# Nanobody edits against a DUF6894 domain-containing protein

The surface this nanobody covers joins a helix, several strands and a loop rich in aspartate, mixing hydrophobic side chains with acidic ones. It belongs to a DUF6894 domain-containing protein from Aurantimonadaceae, and the sequence shown may be just one domain of that protein. Every structure and outcome here is computed, with none measured in an experiment.

Target sequence: MPRYYFDIEDQDDLSRDDTGIECTSRDAIRNAAVDALPDLARDLILGDEHHTIVVLVRDETGRKIYRASLTVDAAWLDGPER

Starting nanobody: EVQLVESGGGLVQPGGSLTLSCAASGFTFSGFLMAWYRQAPGKKRELVAGIGVYGRTTYMDSVKGRFTISRDNAKNSVYLQMNSLRAEDTAVYYCAARHVFARGGYGYWGQGTLVTVSS

Co-folded model of the target and the binder:
């Protein structure tokens, strides 16, 4: 069964997945990567106005096959902050 | 080989305290959610407490304020501090692990450690 590895890039920090999980379809890969993003954001985005979290999926050969990201991009609209 | 080894169970009086430990090996511990489950005789296994990869905790209602789950990634270990123990807490306690990206329930289980709360 194919095994896939889900690395997390949190700004400058990379968390490499050396264990992986078995996925039986491309839909399973997408669901695993995308469905984790809100939970990761709840833990990692702590009041920042600009923050990006990326999940990168690698196959058993090390090839990157899927990317999912979540971005917070917030700004005041009534003038620049001092 | 994935291994989860519980320790710290024993006989304790009502109102007493115990600390359970679970030592993990065979996987990248920091990438896994960890949990404690328990099973009393004749009952289904139930989630007692869980802890996420970044430290977020959850507890079943009957143990809130009495039990505390924690993890130490440097020691590949998860702990359950159990205070104000009651007879109803008597059970075999199991350590469980789930990859943060896995769907479904916990895939790795320890053999369990017995906690008996009795006068």
């Amino acid at each position: 069964m194919p095994r896939y590895y889900f690395d997390i890039e949190d700004q400058d920090d990379l968390s490499r997945d050396d264990t992986g999980i078995e996925c039986t379809s491309r839909d399973a890969i997408r669901n695993a990567a995308v469905d984790a993003l809100p939970d990761l954001a709840r833990d990692l985005i702590l009041g920042d106005e600009h923050h990006t979290i990326v999940v990168l999926v690698r196959d058993e050969t090390g090839r990157k096959i899927y990317r999912a990201s979540l971005t917070v991009d917030a700004a005041w609209l009534d003038g620049p902050e001092r | 080989e994935v291994q989860l080894v519980e320790s710290g169970g024993g006989l304790v009086q009502p109102g007493g305290s115990l600390t359970l430990s679970c030592a993990a090996s065979g996987f990248t511990f920091s990438g896994f959610l960890m949990a404690w489950y328990r099973q009393a005789p004749g009952k289904k296994r139930e989630l007692v407490a869980g802890i996420g990869v970044y430290g977020r905790t959850t507890y079943m209602d009957s143990v809130k304020g009495r039990f505390t789950i924690s993890r130490d990634n440097a020691k590949n270990s998860v702990y359950l501090q159990m205070n104000s123990l009651r007879a109803e807490d008597t059970a075999v306690y199991y350590c469980a692990a789930r990859h943060v990206f896995a769907r479904g329930g916990y895939g790795y289980w320890g053999q369990g450690t017995l906690v008996t709360v009795s006068s």

Residues are numbered sequentially along each chain, without an antibody numbering scheme. All three of the binder's antigen-binding loops reach the target: CDR1 lies near target Thr19, CDR2 near target Asp43 at the end of the helix, and CDR3 where the helix meets the strands. Each trial makes one edit to the template, meaning the best design so far, and is compared with it.

## Trial 1: Arg103Gly

What happens when CDR3 gives up a long, positively charged side chain through Arg103Gly?

Result: The design ranks about the same, and the template stays. Binder Arg103 only grazes Asn31, Ala32, Asp35 and Ala36 on the target helix, while glycine makes no lasting contact. Those light touches appear to contribute little in this template.

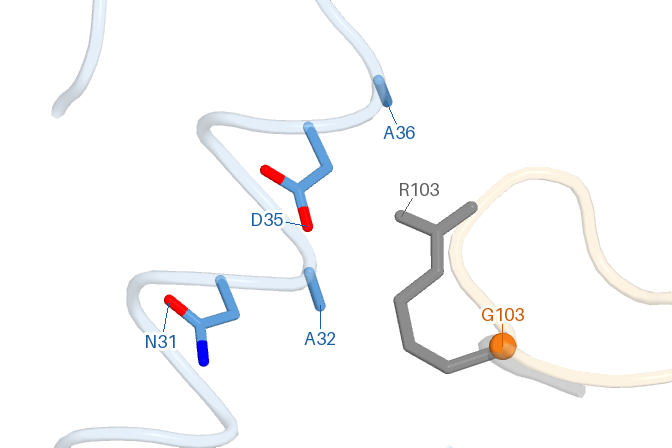
Arg103Gly is shown with the old side chain in gray, the new residue in orange, and target Asn31, Ala32, Asp35 and Ala36 in blue. These views use one predicted model apiece and draw its polar contacts as dashes; the discussion ignores those that don't recur across predictions.

## Trial 2: Ser30Arg

How does the design respond to Ser30Arg, which adds length and positive charge in CDR1?

Result: Predicted affinity is essentially unchanged, so the edit is not carried forward. Serine has no consistent partner on the target, whereas arginine forms a salt bridge with Asp13 on a target strand. The charges suit each other, and the contacts do not explain why the pairing brings no gain.

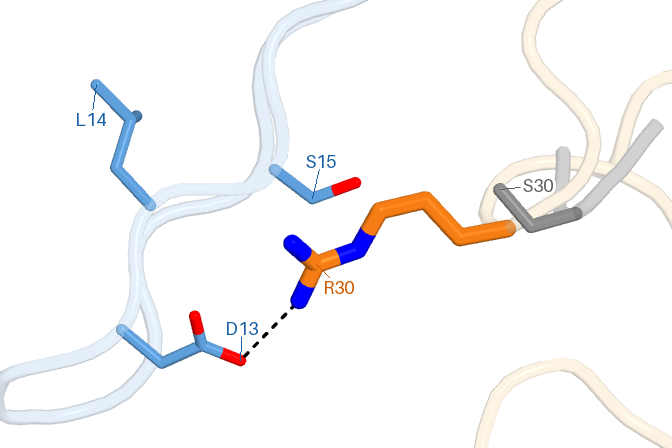
Ser30Arg is shown with target Asp13, Leu14 and Ser15.

## Trial 3: Arg56Asp

Arg56Asp reverses a charge in CDR2. Where does this variant rank?

Result: It ranks worse, and the template keeps Arg56. That arginine lies against target Arg42 despite their like charges, hydrogen bonds to its backbone and forms a salt bridge with target Asp43. Aspartate loses these interactions and puts its negative charge near Asp43, probably replacing attraction with repulsion.

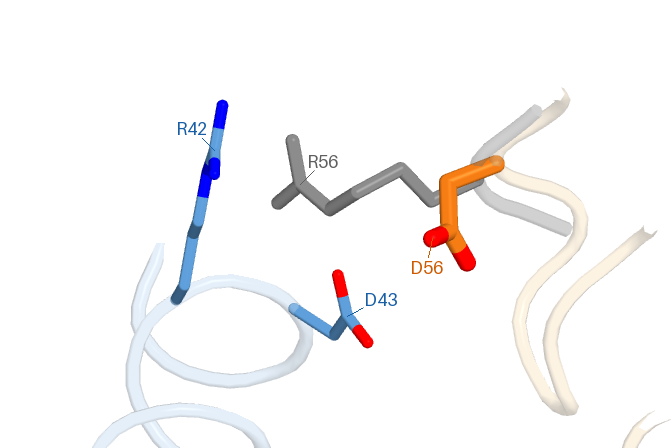
Arg56Asp appears alongside target Arg42 and Asp43.

## Trial 4: Gly31Val

What follows when Gly31Val places a small, branched hydrophobic side chain in CDR1?

Result: Predicted affinity is higher, and this design becomes the template. Glycine has no stable contact, but valine rests against Asp17 in the target loop. Elsewhere, binder Thr28 gains a hydrogen bond to the backbone of target Thr19, binder Tyr54 meets target Leu40, and binder Arg56 settles against target Asp43. Valine may both fill empty space and stiffen CDR1, helping the wider interface fit.

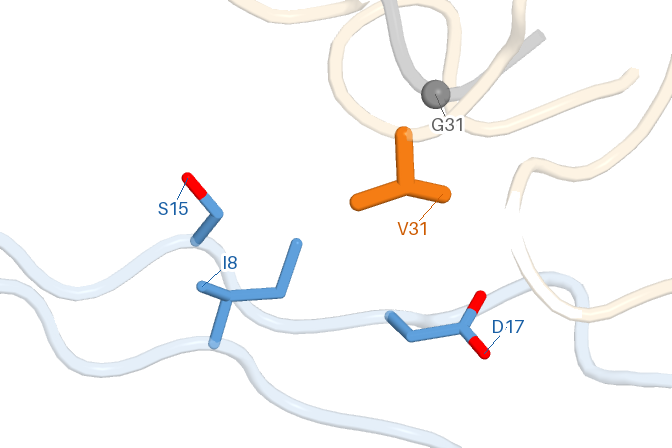
Gly31Val is drawn with target Ile8, Ser15 and Asp17.

## Trial 5: Arg56Lys

Arg56Lys exchanges one positive side chain for another in CDR2. How do they compare?

Result: Lysine ranks worse and is not kept. It still touches target Asp43 but lacks arginine's salt bridge to it, and binder Tyr54 loses its packing against the same residue. Positive charge alone seems insufficient. Arginine's broad guanidinium group may reach and engage the carboxylate in a way that lysine's amine does not.

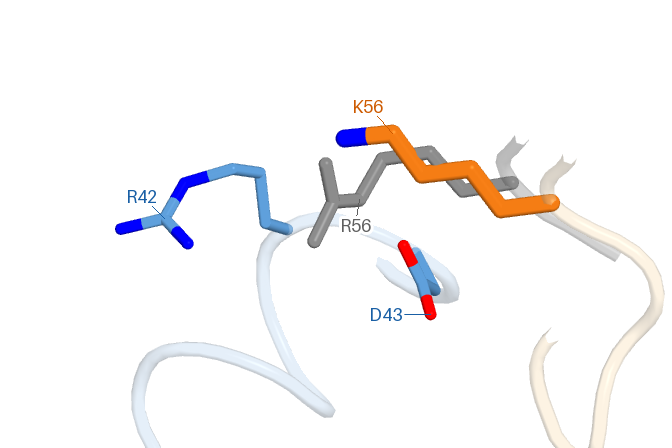
This close-up shows Arg56Lys with target Arg42 and Asp43.

## Trial 6: Phe101Ile

What is the effect of Phe101Ile, which trades an aromatic ring for a branched aliphatic side chain in CDR3?

Result: Predicted affinity is far lower, so Phe101 stays. Its ring sits among Phe6, Ile8 and Val55 on the target strands and Ala32, Ala33 and Ala36 on the helix. With isoleucine, the binder cannot be placed reliably on the target, leaving no new contacts to interpret. This hydrophobic pocket probably needs the size and flat shape of the ring.

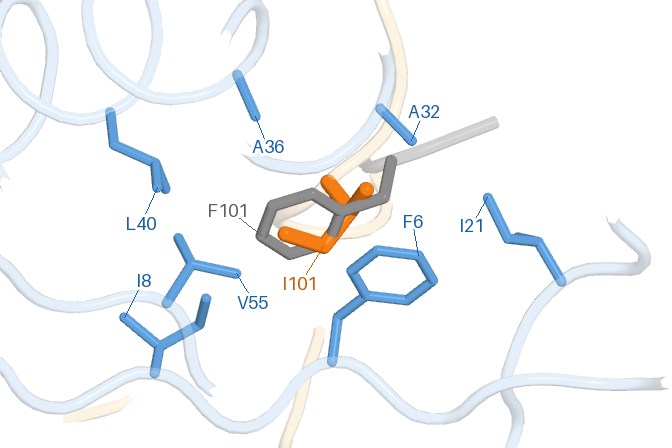
Phe101Ile is shown among target Phe6, Ile8, Ile21, Ala32, Ala36, Leu40 and Val55.

## Trial 7: Arg56Glu

Arg56Glu brings an acid one carbon longer than aspartate to CDR2. How does it fare?

Result: The variant ranks worse, leaving the template as it is. Arginine's packing and salt bridge with target Asp43 give way to a pair of nearby negative charges. Removing the positive charge beside target Arg42 evidently does not compensate, which suggests that Asp43 has more influence on what this position prefers.

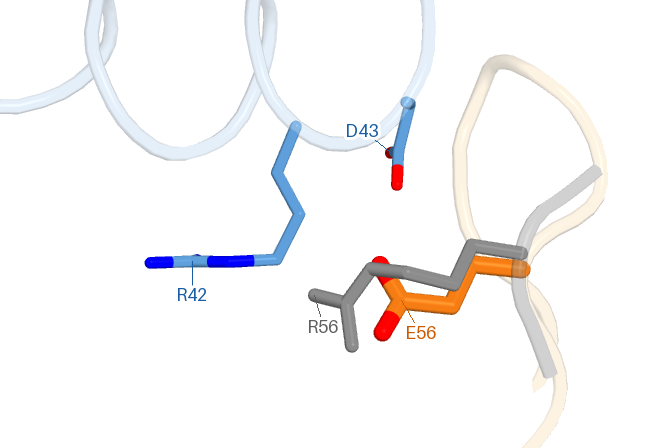
Arg56Glu is pictured with target Arg42 and Asp43.

## Trial 8: Ser30Arg

What does Ser30Arg do in a template whose CDR1 carries Val31?

Result: The design ranks better, and Arg30 joins the template. Serine only brushes target Ser15, while arginine hydrogen bonds to it and forms a salt bridge with target Asp13. The gain comes even though binder Arg103 loses a salt bridge with target Asp35.

The same edit is neutral in trial 2, and Val31 is the only sequence difference between the two settings. A plausible reading is that valine positions the loop so that arginine can engage both partners.

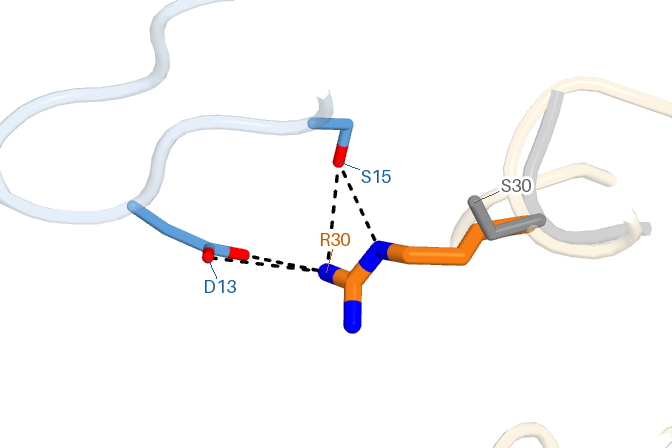
Ser30Arg appears with target Asp13 and Ser15.

## Trial 9: Tyr54Asn

Tyr54Asn replaces a large aromatic side chain in CDR2 with a small amide. What is the outcome?

Result: It ranks far worse and is set aside. Tyrosine lies across target Leu40, Asp43 and Leu44, and its backbone hydrogen bonds to Asp43. Asparagine still touches Asp43 and Leu44 but loses both Leu40 and the hydrogen bond. The salt bridge from binder Arg103 to target Asp35 returns without making up the difference. A broad ring likely covers these leucines better than a short polar group can.

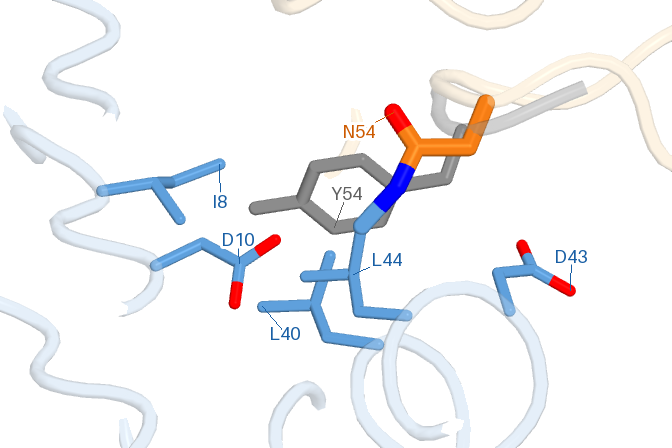
Tyr54Asn is drawn with target Ile8, Asp10, Leu40, Asp43 and Leu44.

## Trial 10: Arg56Asp

With Arg30 and Val31 both in the binder, how does the CDR2 edit Arg56Asp rank?

Result: Far worse, so arginine remains. In this template Arg56 rests against target Arg42 and Asp43, with a hydrogen bond from its backbone to Asp43. Aspartate still touches Asp43, but the backbone hydrogen bonds from binder positions 54 and 56 both disappear. Repulsion between the acids may disturb how the loop sits at the end of the helix.

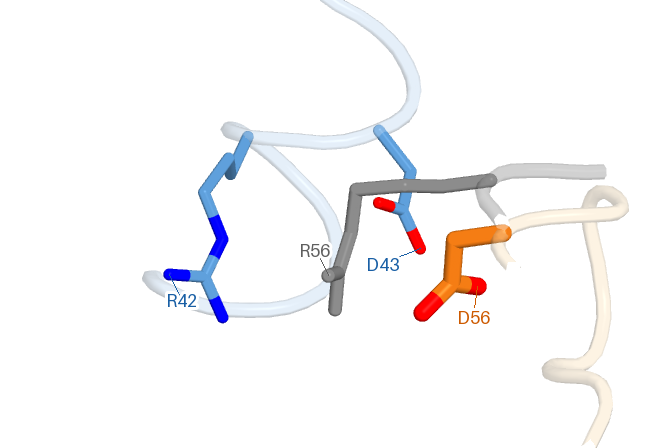
Target Arg42 and Asp43 accompany Arg56Asp in this view.

## Trial 11: Thr28Val

Thr28Val swaps a hydroxyl for a methyl group in CDR1 while keeping a similar shape. What changes?

Result: Predicted affinity is much lower, and the template keeps threonine. Its side chain hydrogen bonds to target Thr19 and to the backbone of target Asp18 and Thr19. Valine touches Asp18 and retains the bond from its own backbone to Thr19, but its side chain cannot hydrogen bond. Since the shapes are so alike, the missing hydroxyl is the likely cause.

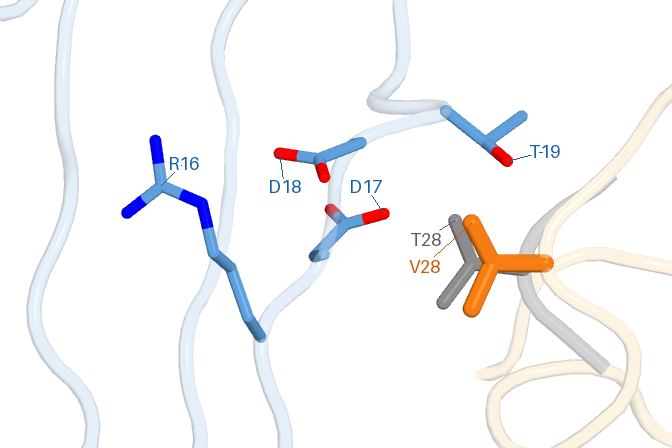
Thr28Val is shown beside target Arg16, Asp17, Asp18 and Thr19.

## Trial 12: Arg30Asp

How does Arg30Asp, a switch from positive to negative in CDR1, affect the design?

Result: The variant ranks far worse and is not kept. Arginine's salt bridge with target Asp13 and hydrogen bond to target Ser15 vanish, and aspartate finds no lasting partner. Binder Tyr54 also loses its backbone hydrogen bond to target Asp43. Aspartate appears both too short to reach the strand and unsuited to its negative charge.

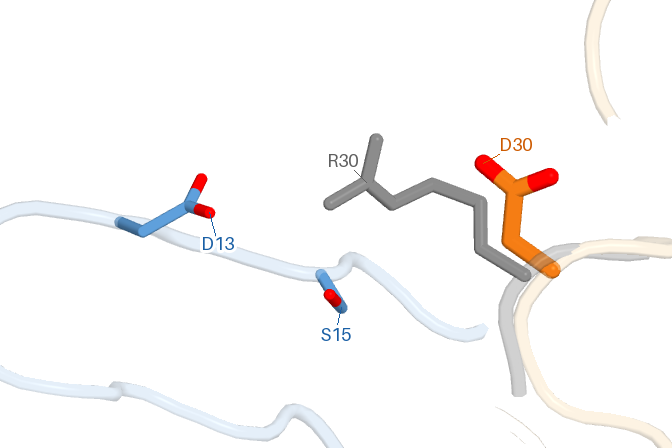
Arg30Asp is pictured with target Asp13 and Ser15.

## Trial 13: Gly55Thr

What comes of Gly55Thr, which adds a branched polar side chain to CDR2?

Result: Predicted affinity is lower, so glycine stays. Either residue makes only slight contact with target Asp43, and the differences lie elsewhere. Binder Tyr54 loses its backbone hydrogen bond to Asp43 and binder Arg56 loses its packing there, although binder Phe101 gains contact with target Ala32. Glycine may permit a backbone turn that threonine strains.

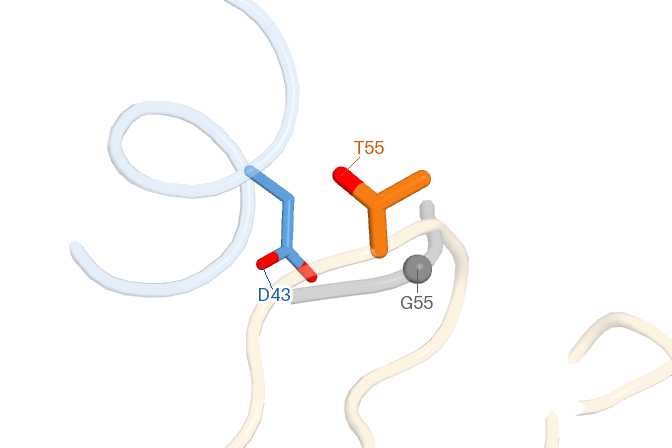
Gly55Thr appears next to target Asp43.

## Trial 14: Phe101Leu

Phe101Leu gives CDR3 an aliphatic side chain that branches at the same carbon as phenylalanine. How does it compare?

Result: Leucine ranks far worse, and the template is unchanged. Phenylalanine here contacts target Phe6, Ile8, Ala33, Ala36, Leu40 and Val55, whereas the leucine variant yields no trustworthy arrangement of the complex. Together with the isoleucine result, this suggests that hydrophobicity alone does not satisfy the pocket, though these edits cannot separate size from aromatic character.

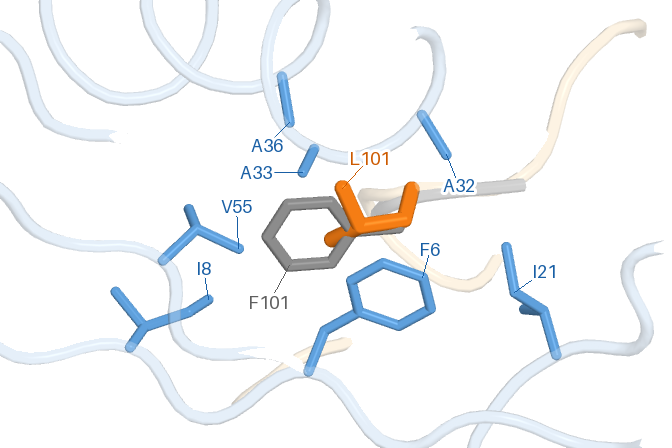
Phe101Leu is drawn among target Phe6, Ile8, Ile21, Ala32, Ala33, Ala36 and Val55.

## Trial 15: Ala102Met

What happens when Ala102Met puts a longer, flexible hydrophobic side chain in CDR3?

Result: The ranking holds about level, and the template keeps alanine. Methionine lies against target Ile21, which alanine hardly reaches, and binder Arg103 regains its salt bridge with target Asp35. The added contacts bring no clear benefit, perhaps because holding a flexible side chain in place has a cost of its own.

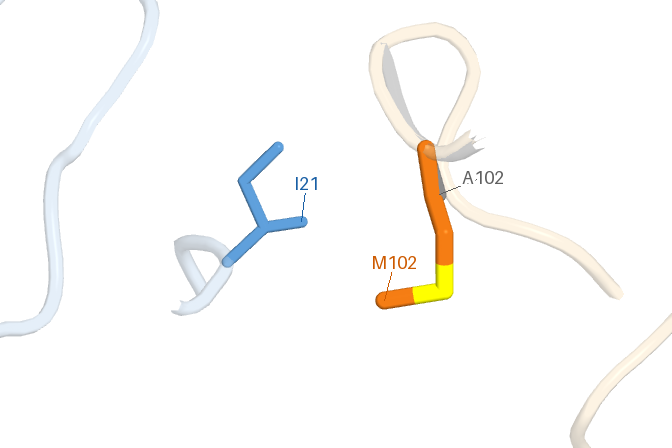
This view shows Ala102Met with target Ile21.

## Trial 16: Thr28Ser

Thr28Ser removes a methyl group in CDR1 and retains the hydroxyl. Where does the design rank?

Result: It ranks better and becomes the template. Serine preserves threonine's hydrogen bonds with target Asp18 and Thr19. The new contacts arise elsewhere, as binder Val31 reaches target Ile8 and Ser15 and binder Tyr54 reaches target Asp10. Shedding the methyl may let the binder settle closer while the hydroxyl holds the target loop.

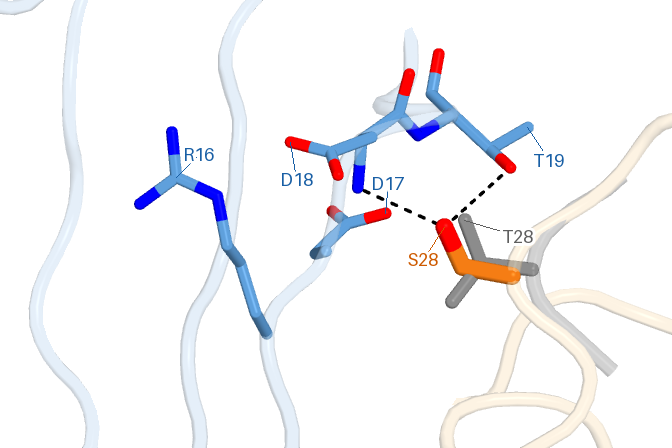
Thr28Ser is shown with target Arg16, Asp17, Asp18 and Thr19.

## Trial 17: Arg30Phe

What is the effect of Arg30Phe, which replaces a charged CDR1 side chain with a neutral ring?

Result: Predicted affinity is far lower, so Arg30 stays. Phenylalanine leans on target Ser15 but supplies neither the hydrogen bond to it nor the salt bridge with target Asp13. Binder Val31 also loses contact with target Ile8 and Ser15, as does binder Val53 with target Leu40. Bulk seems a poor substitute for arginine's charge and hydrogen bonding on this polar strand.

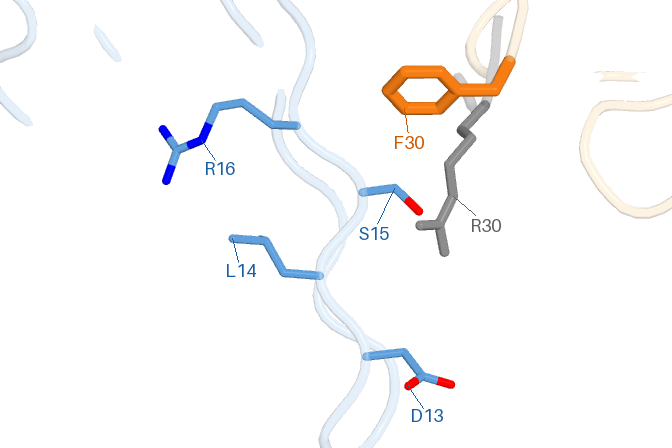
Arg30Phe appears with target Asp13, Leu14, Ser15 and Arg16.

## The design with Thr28Ser, Ser30Arg and Gly31Val

The best design overall carries Thr28Ser, Ser30Arg and Gly31Val, all in CDR1. It ranks far better than the start, and its interface is predicted with confidence.

Final sequence: EVQLVESGGGLVQPGGSLTLSCAASGFSFRVFLMAWYRQAPGKKRELVAGIGVYGRTTYMDSVKGRFTISRDNAKNSVYLQMNSLRAEDTAVYYCAARHVFARGGYGYWGQGTLVTVSS

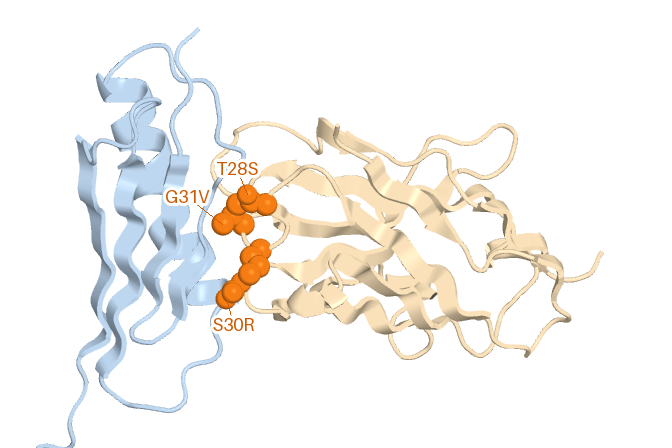
The whole final complex is shown with the target in pale blue, the binder in pale orange and the side chains that differ from the start as orange spheres.

## What this target wants from a binder

In CDR1, the predictions favor a small hydroxyl side chain at position 28 to hydrogen bond with target Asp18 and Thr19, with serine ahead of threonine. They favor valine at 31, against target Ile8, Ser15 and Asp17. With that valine present, arginine is preferred at 30, where it reaches target Asp13 and Ser15.

In CDR2, they favor tyrosine at 54 over target Leu40 and Leu44, glycine at 55 and arginine at 56, an arrangement in which the binder's backbone hydrogen bonds to target Asp43. In CDR3, they favor phenylalanine at 101, in the hydrophobic pocket between helix and strands. Binder His99 contacts target Asp17, Gly20 and Ile21 but is untested, and the edits tried at 102 and 103 make little difference.

The predictions disfavor acids at binder positions 30 and 56, near the target's own aspartates, along with phenylalanine at 30, asparagine at 54 and threonine at 55. They also disfavor seemingly conservative swaps that remove a specific feature: the hydroxyl at 28, the guanidinium group at 56 or the ring at 101.